Engineer: How does a small helical binder cover a largely nonpolar surface with threonines and charged groups scattered across it? The target is a plasmid stabilization protein from Enterobacterales.

Target sequence: MVASAVVFIYSDTAKMTMQTIAYFLRSHQIEPRPVLEKILDEFEEKTRVFSAGSPICAELLALGCAKYRECNTADGYRVLYSINDKEKVIYVHAVLSQRQNIANLLFNRILEWQR

Starting binder, 82 residues: DEFKELEKKAEEIQKKYKKELEKAESEEEFKKIASKENVDKVLNLLKEFIEKFGITKENKEEYQRLVEIIFFFLLIIAPFLN

Modelled complex:
């Protein structure tokens, strides 16, 4: 069964995004560990079953980069990952919670440049 | 050449912000790093690339690397963006 052989590797960038989410949650009096553990448990369960089942990240695709997929979790978080060609390894690149702010920056700035 | 110059600027900015993010211990410190000025500086590098070189088959890898640097910086600071 393909799902049971998947290895997850978390990049330094992914760890930094989780660190900034943790500081944000603490500043709003929310314990970050249970939140992050739930996100990662759901993400790993979904991608272990079907690693290519998530869509390509829309923001990066709009910039011409199709390398990254995004897995949406029930609590409104996204996990950005990529797949090794052999399906043996999933590289986790980021965890994010405020997708709308990034889209605002990208669409207002970069898309206007492409007239 | 000019590709290397832009890439070097982006890497220097990323390295600086990574150090500042590692030291930050408060919401105020994260918000300073996520300032409009810093965000604009990073996005302007991508604008400069597109204006000078366009996006071509020959420079696709350089373009993609610059996009990754900029996007992941934005993702790291996303909780503190206004």
């Amino acid at each position: 069964m393909v799902a049971s052989a998947v290895v997850f590797i978390y990049s330094d960038t992914a760890k930094m995004t989780m660190q900034t989410i943790a500081y944000f949650l603490r500043s709003h009096q929310i314990e970050p560990r249970p939140v992050l553990e739930k996100i990662l448990d759901e993400f790993e369960e979904k991608t272990r079953v079907f690693s290519a089942g998530s869509p390509i990240c829309a923001e990066l695709l709009a910039l011409g980069c199709a390398k990254y997929r995004e897995c949406n979790t029930a609590d409104g978080y996204r996990v950005l990952y990529s797949i090794n060609d052999k399906e043996k390894v999933i590289y986790v690149h980021a965890v994010l919670s405020q997708r709308q702010n990034i889209a605002n920056l990208l669409f207002n700035r970069i898309l206007e440049w492409q007239r | 050449d000019e590709f290397k110059e832009l890439e070097k600027k982006a890497e220097e900015i990323q390295k600086k912000y990574k150090k500042e993010l590692e030291k930050a211990e408060s919401e105020e410190e994260f918000k300073k790093i996520a300032s409009k000025e810093n965000v604009d500086k990073v996005l302007n590098l991508l604008k400069e690339f597109i204006e000078k070189f366009g996006i071509t088959k020959e420079n696709k890898e350089e373009y993609q690397r610059l996009v990754e640097i900029i996007f992941f910086f934005l993702l790291i600071i996303a909780p503190f963006l206004n």

Analyst: Mainly with its fourth helix, where Phe71, Phe72, Leu75, Ile76, Pro79 and Phe80 face the target. Every structure and binding outcome here comes from computation, not experiment. Each mutant is compared with the baseline, the best binder so far, which changes only upon an improvement.

Engineer: Is predicted binding lower or higher after p.Ile76Met?

Analyst: Neither; essentially the same. Like isoleucine, methionine lies against target Thr13, Met16 and Thr17 and hydrogen-bonds to Thr20 through its backbone. Either nonpolar side chain seems to fit.

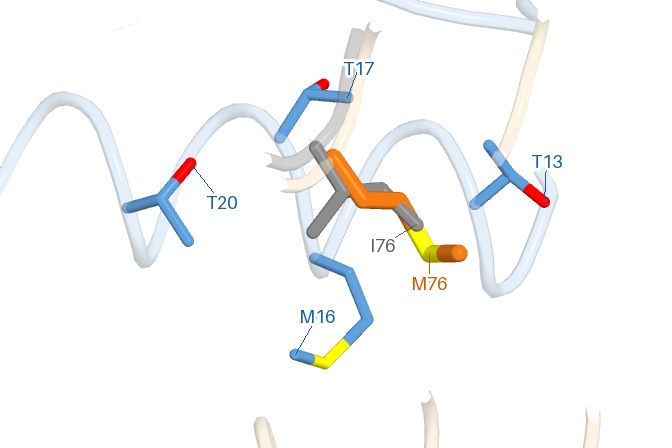
The p.Ile76Met site with target Thr13, Met16, Thr17 and Thr20; the old side chain is gray, the new one orange and the target blue. Throughout, dashed lines are the polar contacts of just the one model drawn; the text goes by what most predictions agree on, which may be fewer bonds.

Engineer: Does p.Leu75Thr/p.Ala78Val disrupt association with the target?

Analyst: No, modelled association is unaffected. Binder Thr75 keeps target Leu96 and adds Ala94 and Ile102, which the new valine also meets, while binder Ile76 loses target Thr17. Extra contacts need not mean improvement.

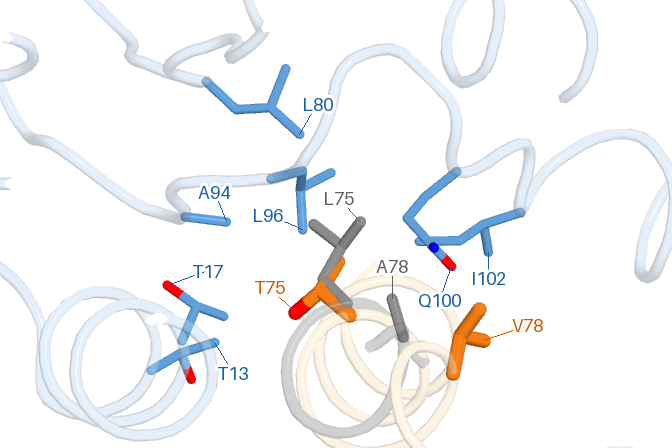
The p.Leu75Thr/p.Ala78Val sites with target Ala94, Leu96 and Ile102.

Engineer: Is p.Leu75Ala expected to keep, gain or lose binding?

Analyst: It is expected to gain, and becomes the baseline. Alanine still touches target Leu96, and binder Phe71 now reaches target Leu80. A smaller side chain may let the helix settle better.

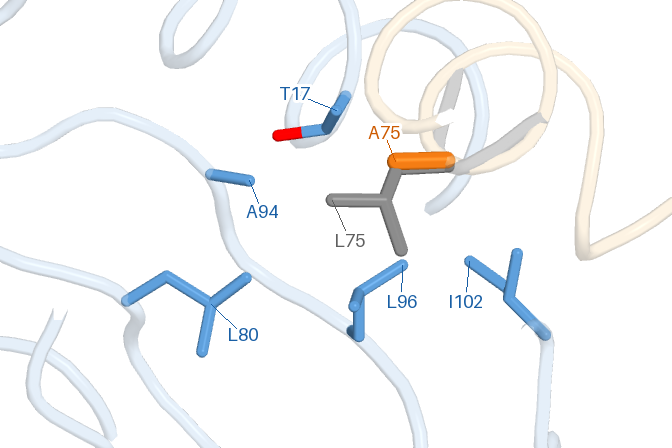
The p.Leu75Ala site with target Leu80, Ala94 and Leu96.

Engineer: Does p.Ala75Leu/p.Ile76Ala sacrifice binding strength?

Analyst: Yes, predicted strength falls sharply. The restored leucine adds target Ala94 and Ile102, but binder Ala76 loses target Thr13, Met16 and Thr17, keeping only its backbone hydrogen bond. Undoing the previous gain and uncovering that patch probably both contribute.

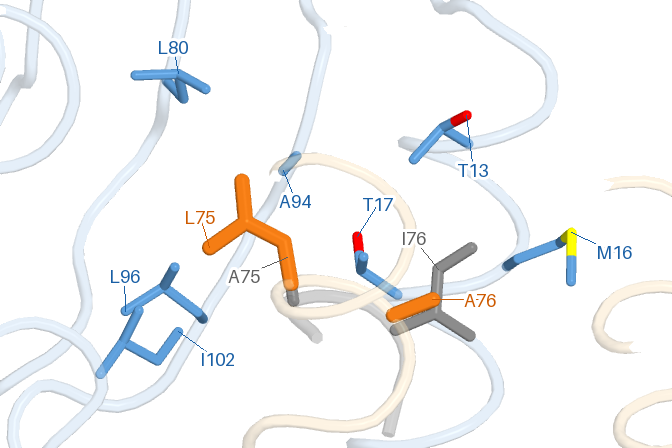
The p.Ala75Leu/p.Ile76Ala sites with target Thr13, Met16, Thr17 and Leu96.

Engineer: Is binding lower or higher after p.Glu51Trp/p.Pro79Met?

Analyst: Lower, by prediction. Binder position 51 has no stable contact either way. Methionine keeps proline's contacts with target Ile21 and Phe24 but loses Thr20, and binder Phe80 leaves target Tyr23. The compact proline may fit better, though neither mutation is isolated.

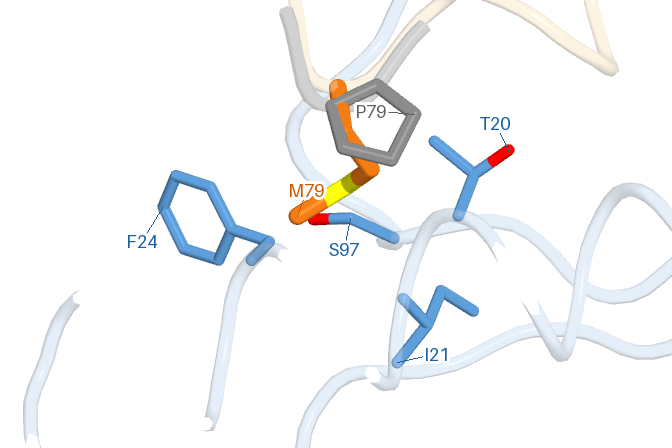
The p.Pro79Met site with target Thr20, Ile21 and Phe24.

Engineer: Does p.Asn82His disrupt association?

Analyst: No, computed association is unaffected. Neither side chain holds onto the target from this end of the binder.

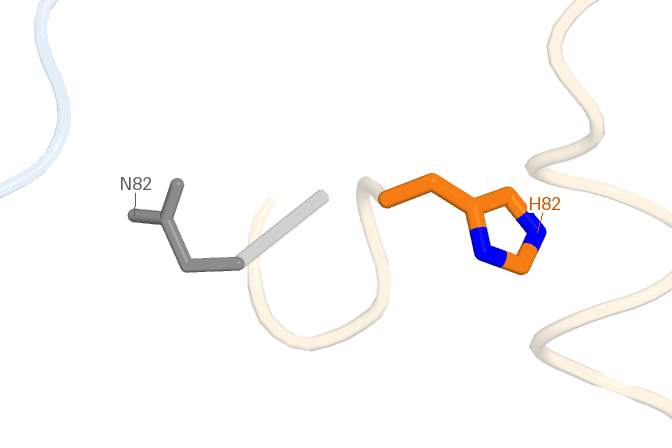
The p.Asn82His site, with the old binder overlaid on the new pose.

Engineer: Should p.Lys18Met/p.Ile76Met keep, gain or lose binding?

Analyst: It is predicted to gain, and both mutations join the baseline. Binder Met18 trades lysine's salt bridge to target Asp12 for packing across Asp12 and Thr13, while retaining Met16. Binder Met76 loses target Thr17. Since p.Ile76Met alone is neutral in the starting binder, I infer that Met18 helps, alone or in partnership.

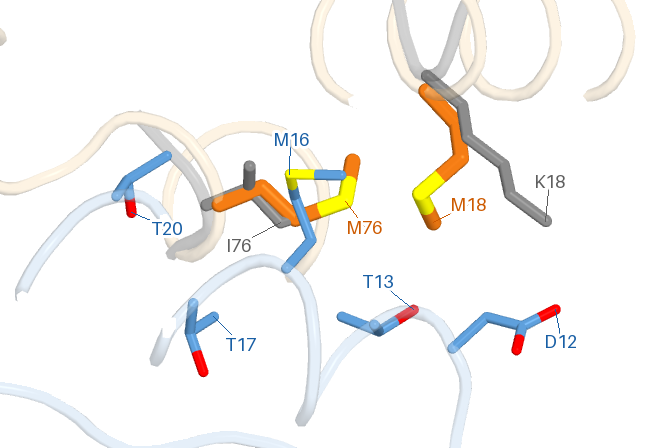
The p.Lys18Met/p.Ile76Met sites with target Asp12, Thr13 and Met16.

Engineer: Does p.Ala24Tyr/p.Gln64Ala sacrifice strength?

Analyst: Yes, a great deal of predicted strength. Binder Tyr24 only grazes target Tyr23, as alanine does. Binder Ala64 gives up glutamine's fit against target Gly64 and Cys65, and binder Phe80 loses target Tyr23. Either added bulk or lost loop contact could be responsible.

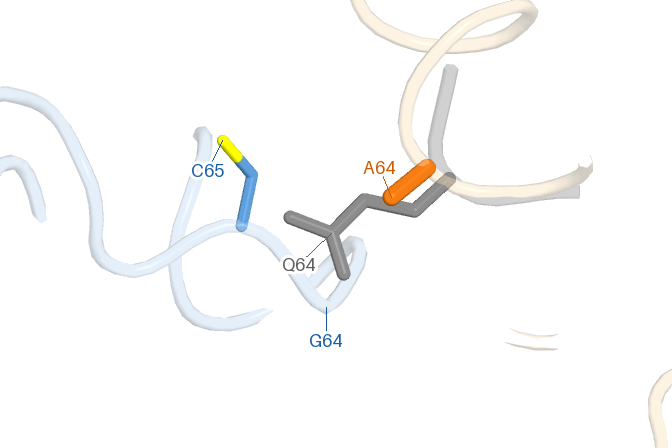
The p.Gln64Ala site with target Gly64 and Cys65.

Engineer: Is binding lower or higher after p.Ala78Met?

Analyst: Essentially the same in the model. Methionine reaches target Gln100 and Ile102, where alanine merely skims the surface, but binder Ala75 loses target Leu96. The changes may cancel.

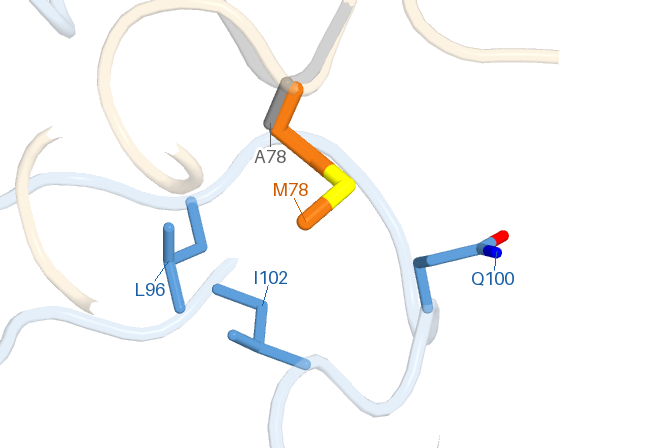
The p.Ala78Met site with target Leu96, Gln100 and Ile102.

Engineer: Does p.Ile50Leu/p.Phe72Gln disrupt association?

Analyst: No, predicted association holds. Binder Leu50 largely withdraws from target Ile110 and Trp113, and binder Gln72 exchanges target Tyr68, His93 and Ala94 for Thr13. The contacts do not explain why these losses are tolerated.

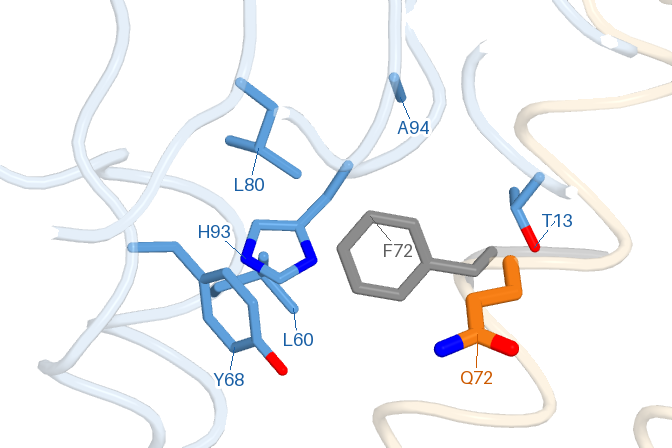
The p.Phe72Gln site with target Thr13, Tyr68, His93 and Ala94.

Engineer: Would p.Ile55Thr keep, gain or lose binding?

Analyst: It is expected to keep it. This binder loop position has no lasting contact before or after, and binder Leu74 parts from target Leu105 without evident cost.

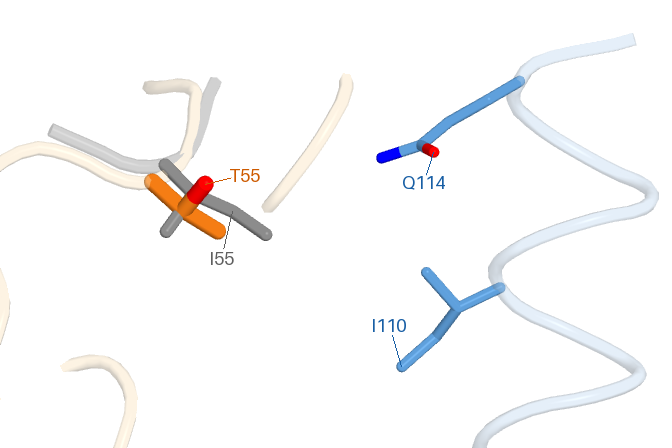
The p.Ile55Thr site with target Ile110 and Gln114.

Engineer: Does p.Glu62Ser sacrifice strength?

Analyst: No, predicted strength improves, making this the baseline. Neither residue steadily touches the target, but binder Val67 gains target Cys65 and binder Met76 gains target Thr17, while binder Glu27 loses a hydrogen bond to target Ser27. The benefit is presumably indirect, perhaps through how the fourth helix sits.

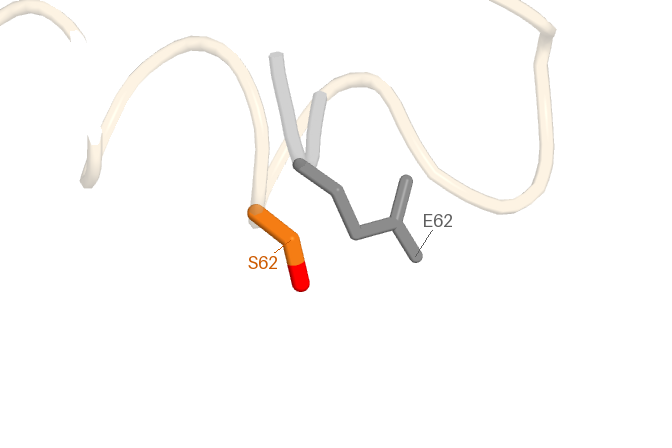
The p.Glu62Ser site, with no target residue close enough to draw.

Engineer: Is binding lower or higher after p.Phe30Tyr?

Analyst: Neither, as computed. Both rings rest against target Thr20 and Tyr23, so the hydroxyl appears to add little.

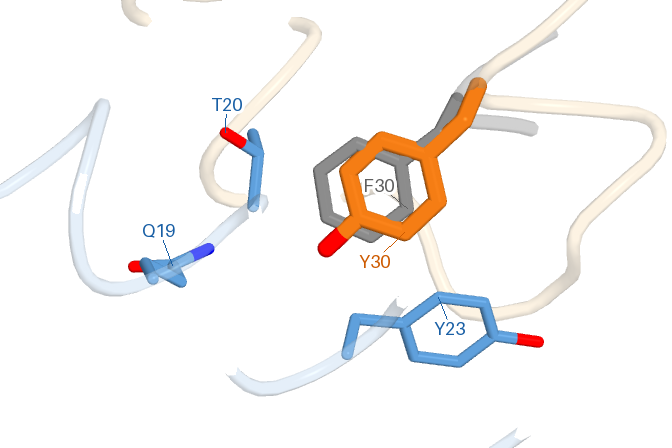
The p.Phe30Tyr site with target Gln19, Thr20 and Tyr23.

Engineer: Does p.Gln64Glu disrupt association?

Analyst: No, modelled association is about the same. Glutamate loses the hydrogen bond to target Gly64's backbone and the contact with Cys65. These seem dispensable, which cautions against blaming p.Gln64Ala alone for the earlier drop.

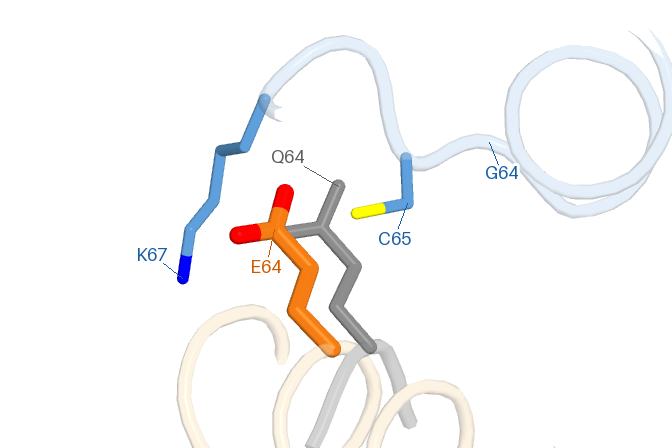
The p.Gln64Glu site with target Gly64, Cys65 and Lys67.

Engineer: Is p.Glu12Lys/p.Lys57Glu expected to keep, gain or lose binding?

Analyst: The prediction is that it keeps it. Both charge reversals fall at binder positions with no persistent target partner before or after.

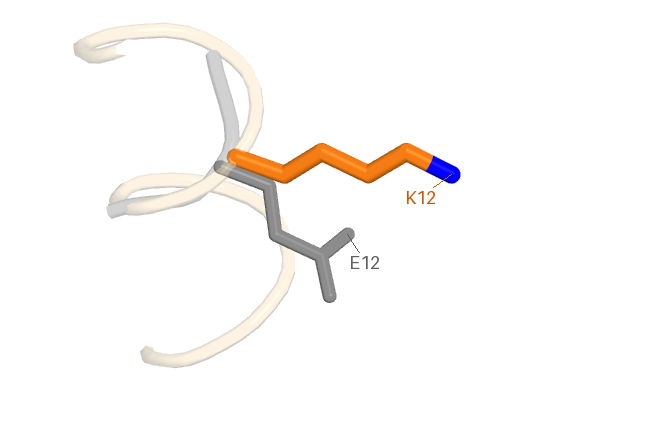
The p.Glu12Lys site, with no target residue close enough to draw.

Engineer: Does p.Glu5Lys/p.Arg65Glu sacrifice strength?

Analyst: No, computed strength is preserved. Neither position engages the target steadily in either form. Target Cys65 simply changes partners, from binder Gln64 and Val67 to Glu68.

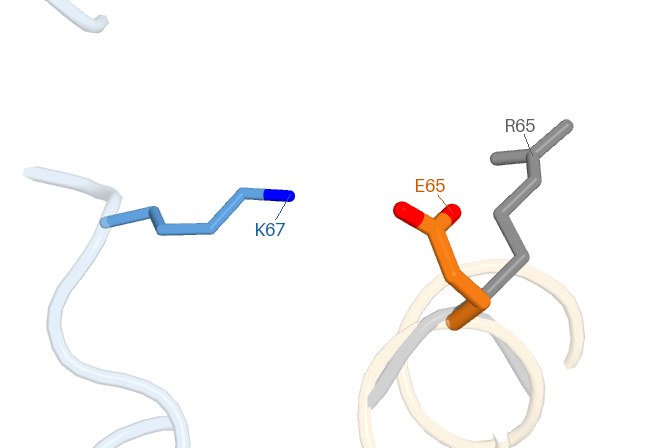
The p.Arg65Glu site with target Lys67.

Engineer: Is binding lower or higher after p.Phe53Tyr?

Analyst: Predicted binding is essentially unchanged. Neither ring makes a stable target contact, and binder Leu43 shifts from target Leu106 to Leu105.

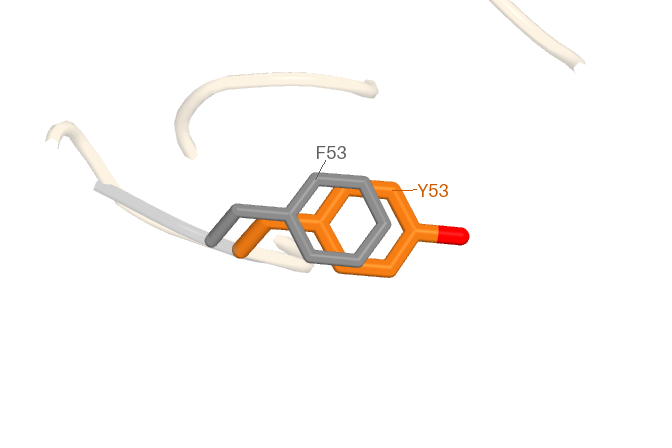
The p.Phe53Tyr site, with no target residue close enough to draw.

Engineer: Does p.Ala75Gln/p.Pro79Asp disrupt association?

Analyst: Yes, predicted association is severely disrupted. Binder Gln75 still meets target Leu96, but binder Asp79 loses target Thr20 and Ile21, keeping only Phe24, which binder Phe80 no longer touches. Burying an amide and a charge beside nonpolar groups is probably costly, though their shares cannot be separated.

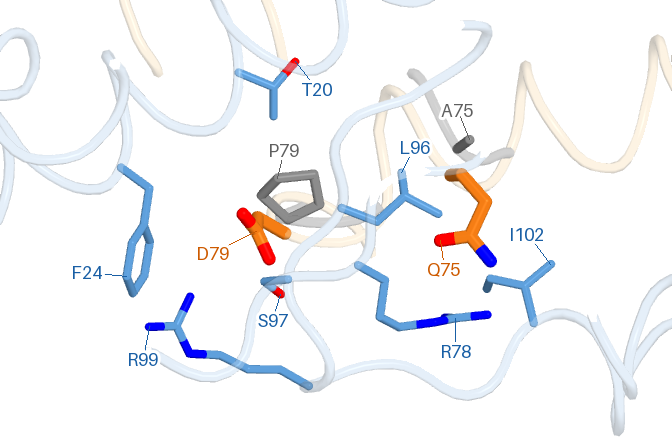
The p.Ala75Gln/p.Pro79Asp sites with target Thr20, Phe24 and Leu96.

Engineer: Which design is best overall?

Analyst: The one carrying p.Lys18Met/p.Glu62Ser/p.Leu75Ala/p.Ile76Met. It is predicted to bind far better than the start, with a confidently modelled interface.

Final sequence: DEFKELEKKAEEIQKKYMKELEKAESEEEFKKIASKENVDKVLNLLKEFIEKFGITKENKESYQRLVEIIFFFLAMIAPFLN

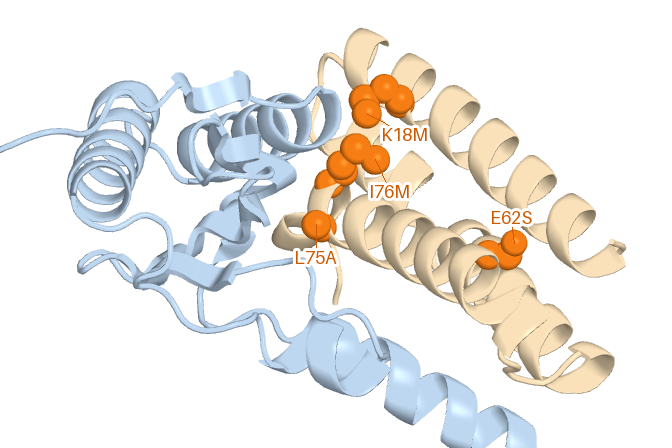
The final complex, with the target pale blue, the binder pale orange and the changed side chains as orange spheres.

Engineer: What does this target want from a binder?

Analyst: The predictions favor a nonpolar helix face with carefully matched sizes. On the binder, that means a small Ala75 against target Leu96, methionine or isoleucine at 76 over target Thr13 and Met16, and probably Met18 alongside. Binder Pro79, Phe80 and an aromatic ring at 30 cover the target's Thr20 to Phe24 stretch, and serine is favored over glutamate at binder position 62.

Binder Phe71 and Leu74 meet target Ile102, and binder Asp40 pairs with target Arg109, though no mutant tests them. Binder Phe72 is well embedded yet appears replaceable.

The predictions argue against shrinking binder position 76, putting polar groups at 75 and 79 together, replacing Pro79, or combining Tyr24 with Ala64, although each warning rests on paired mutations.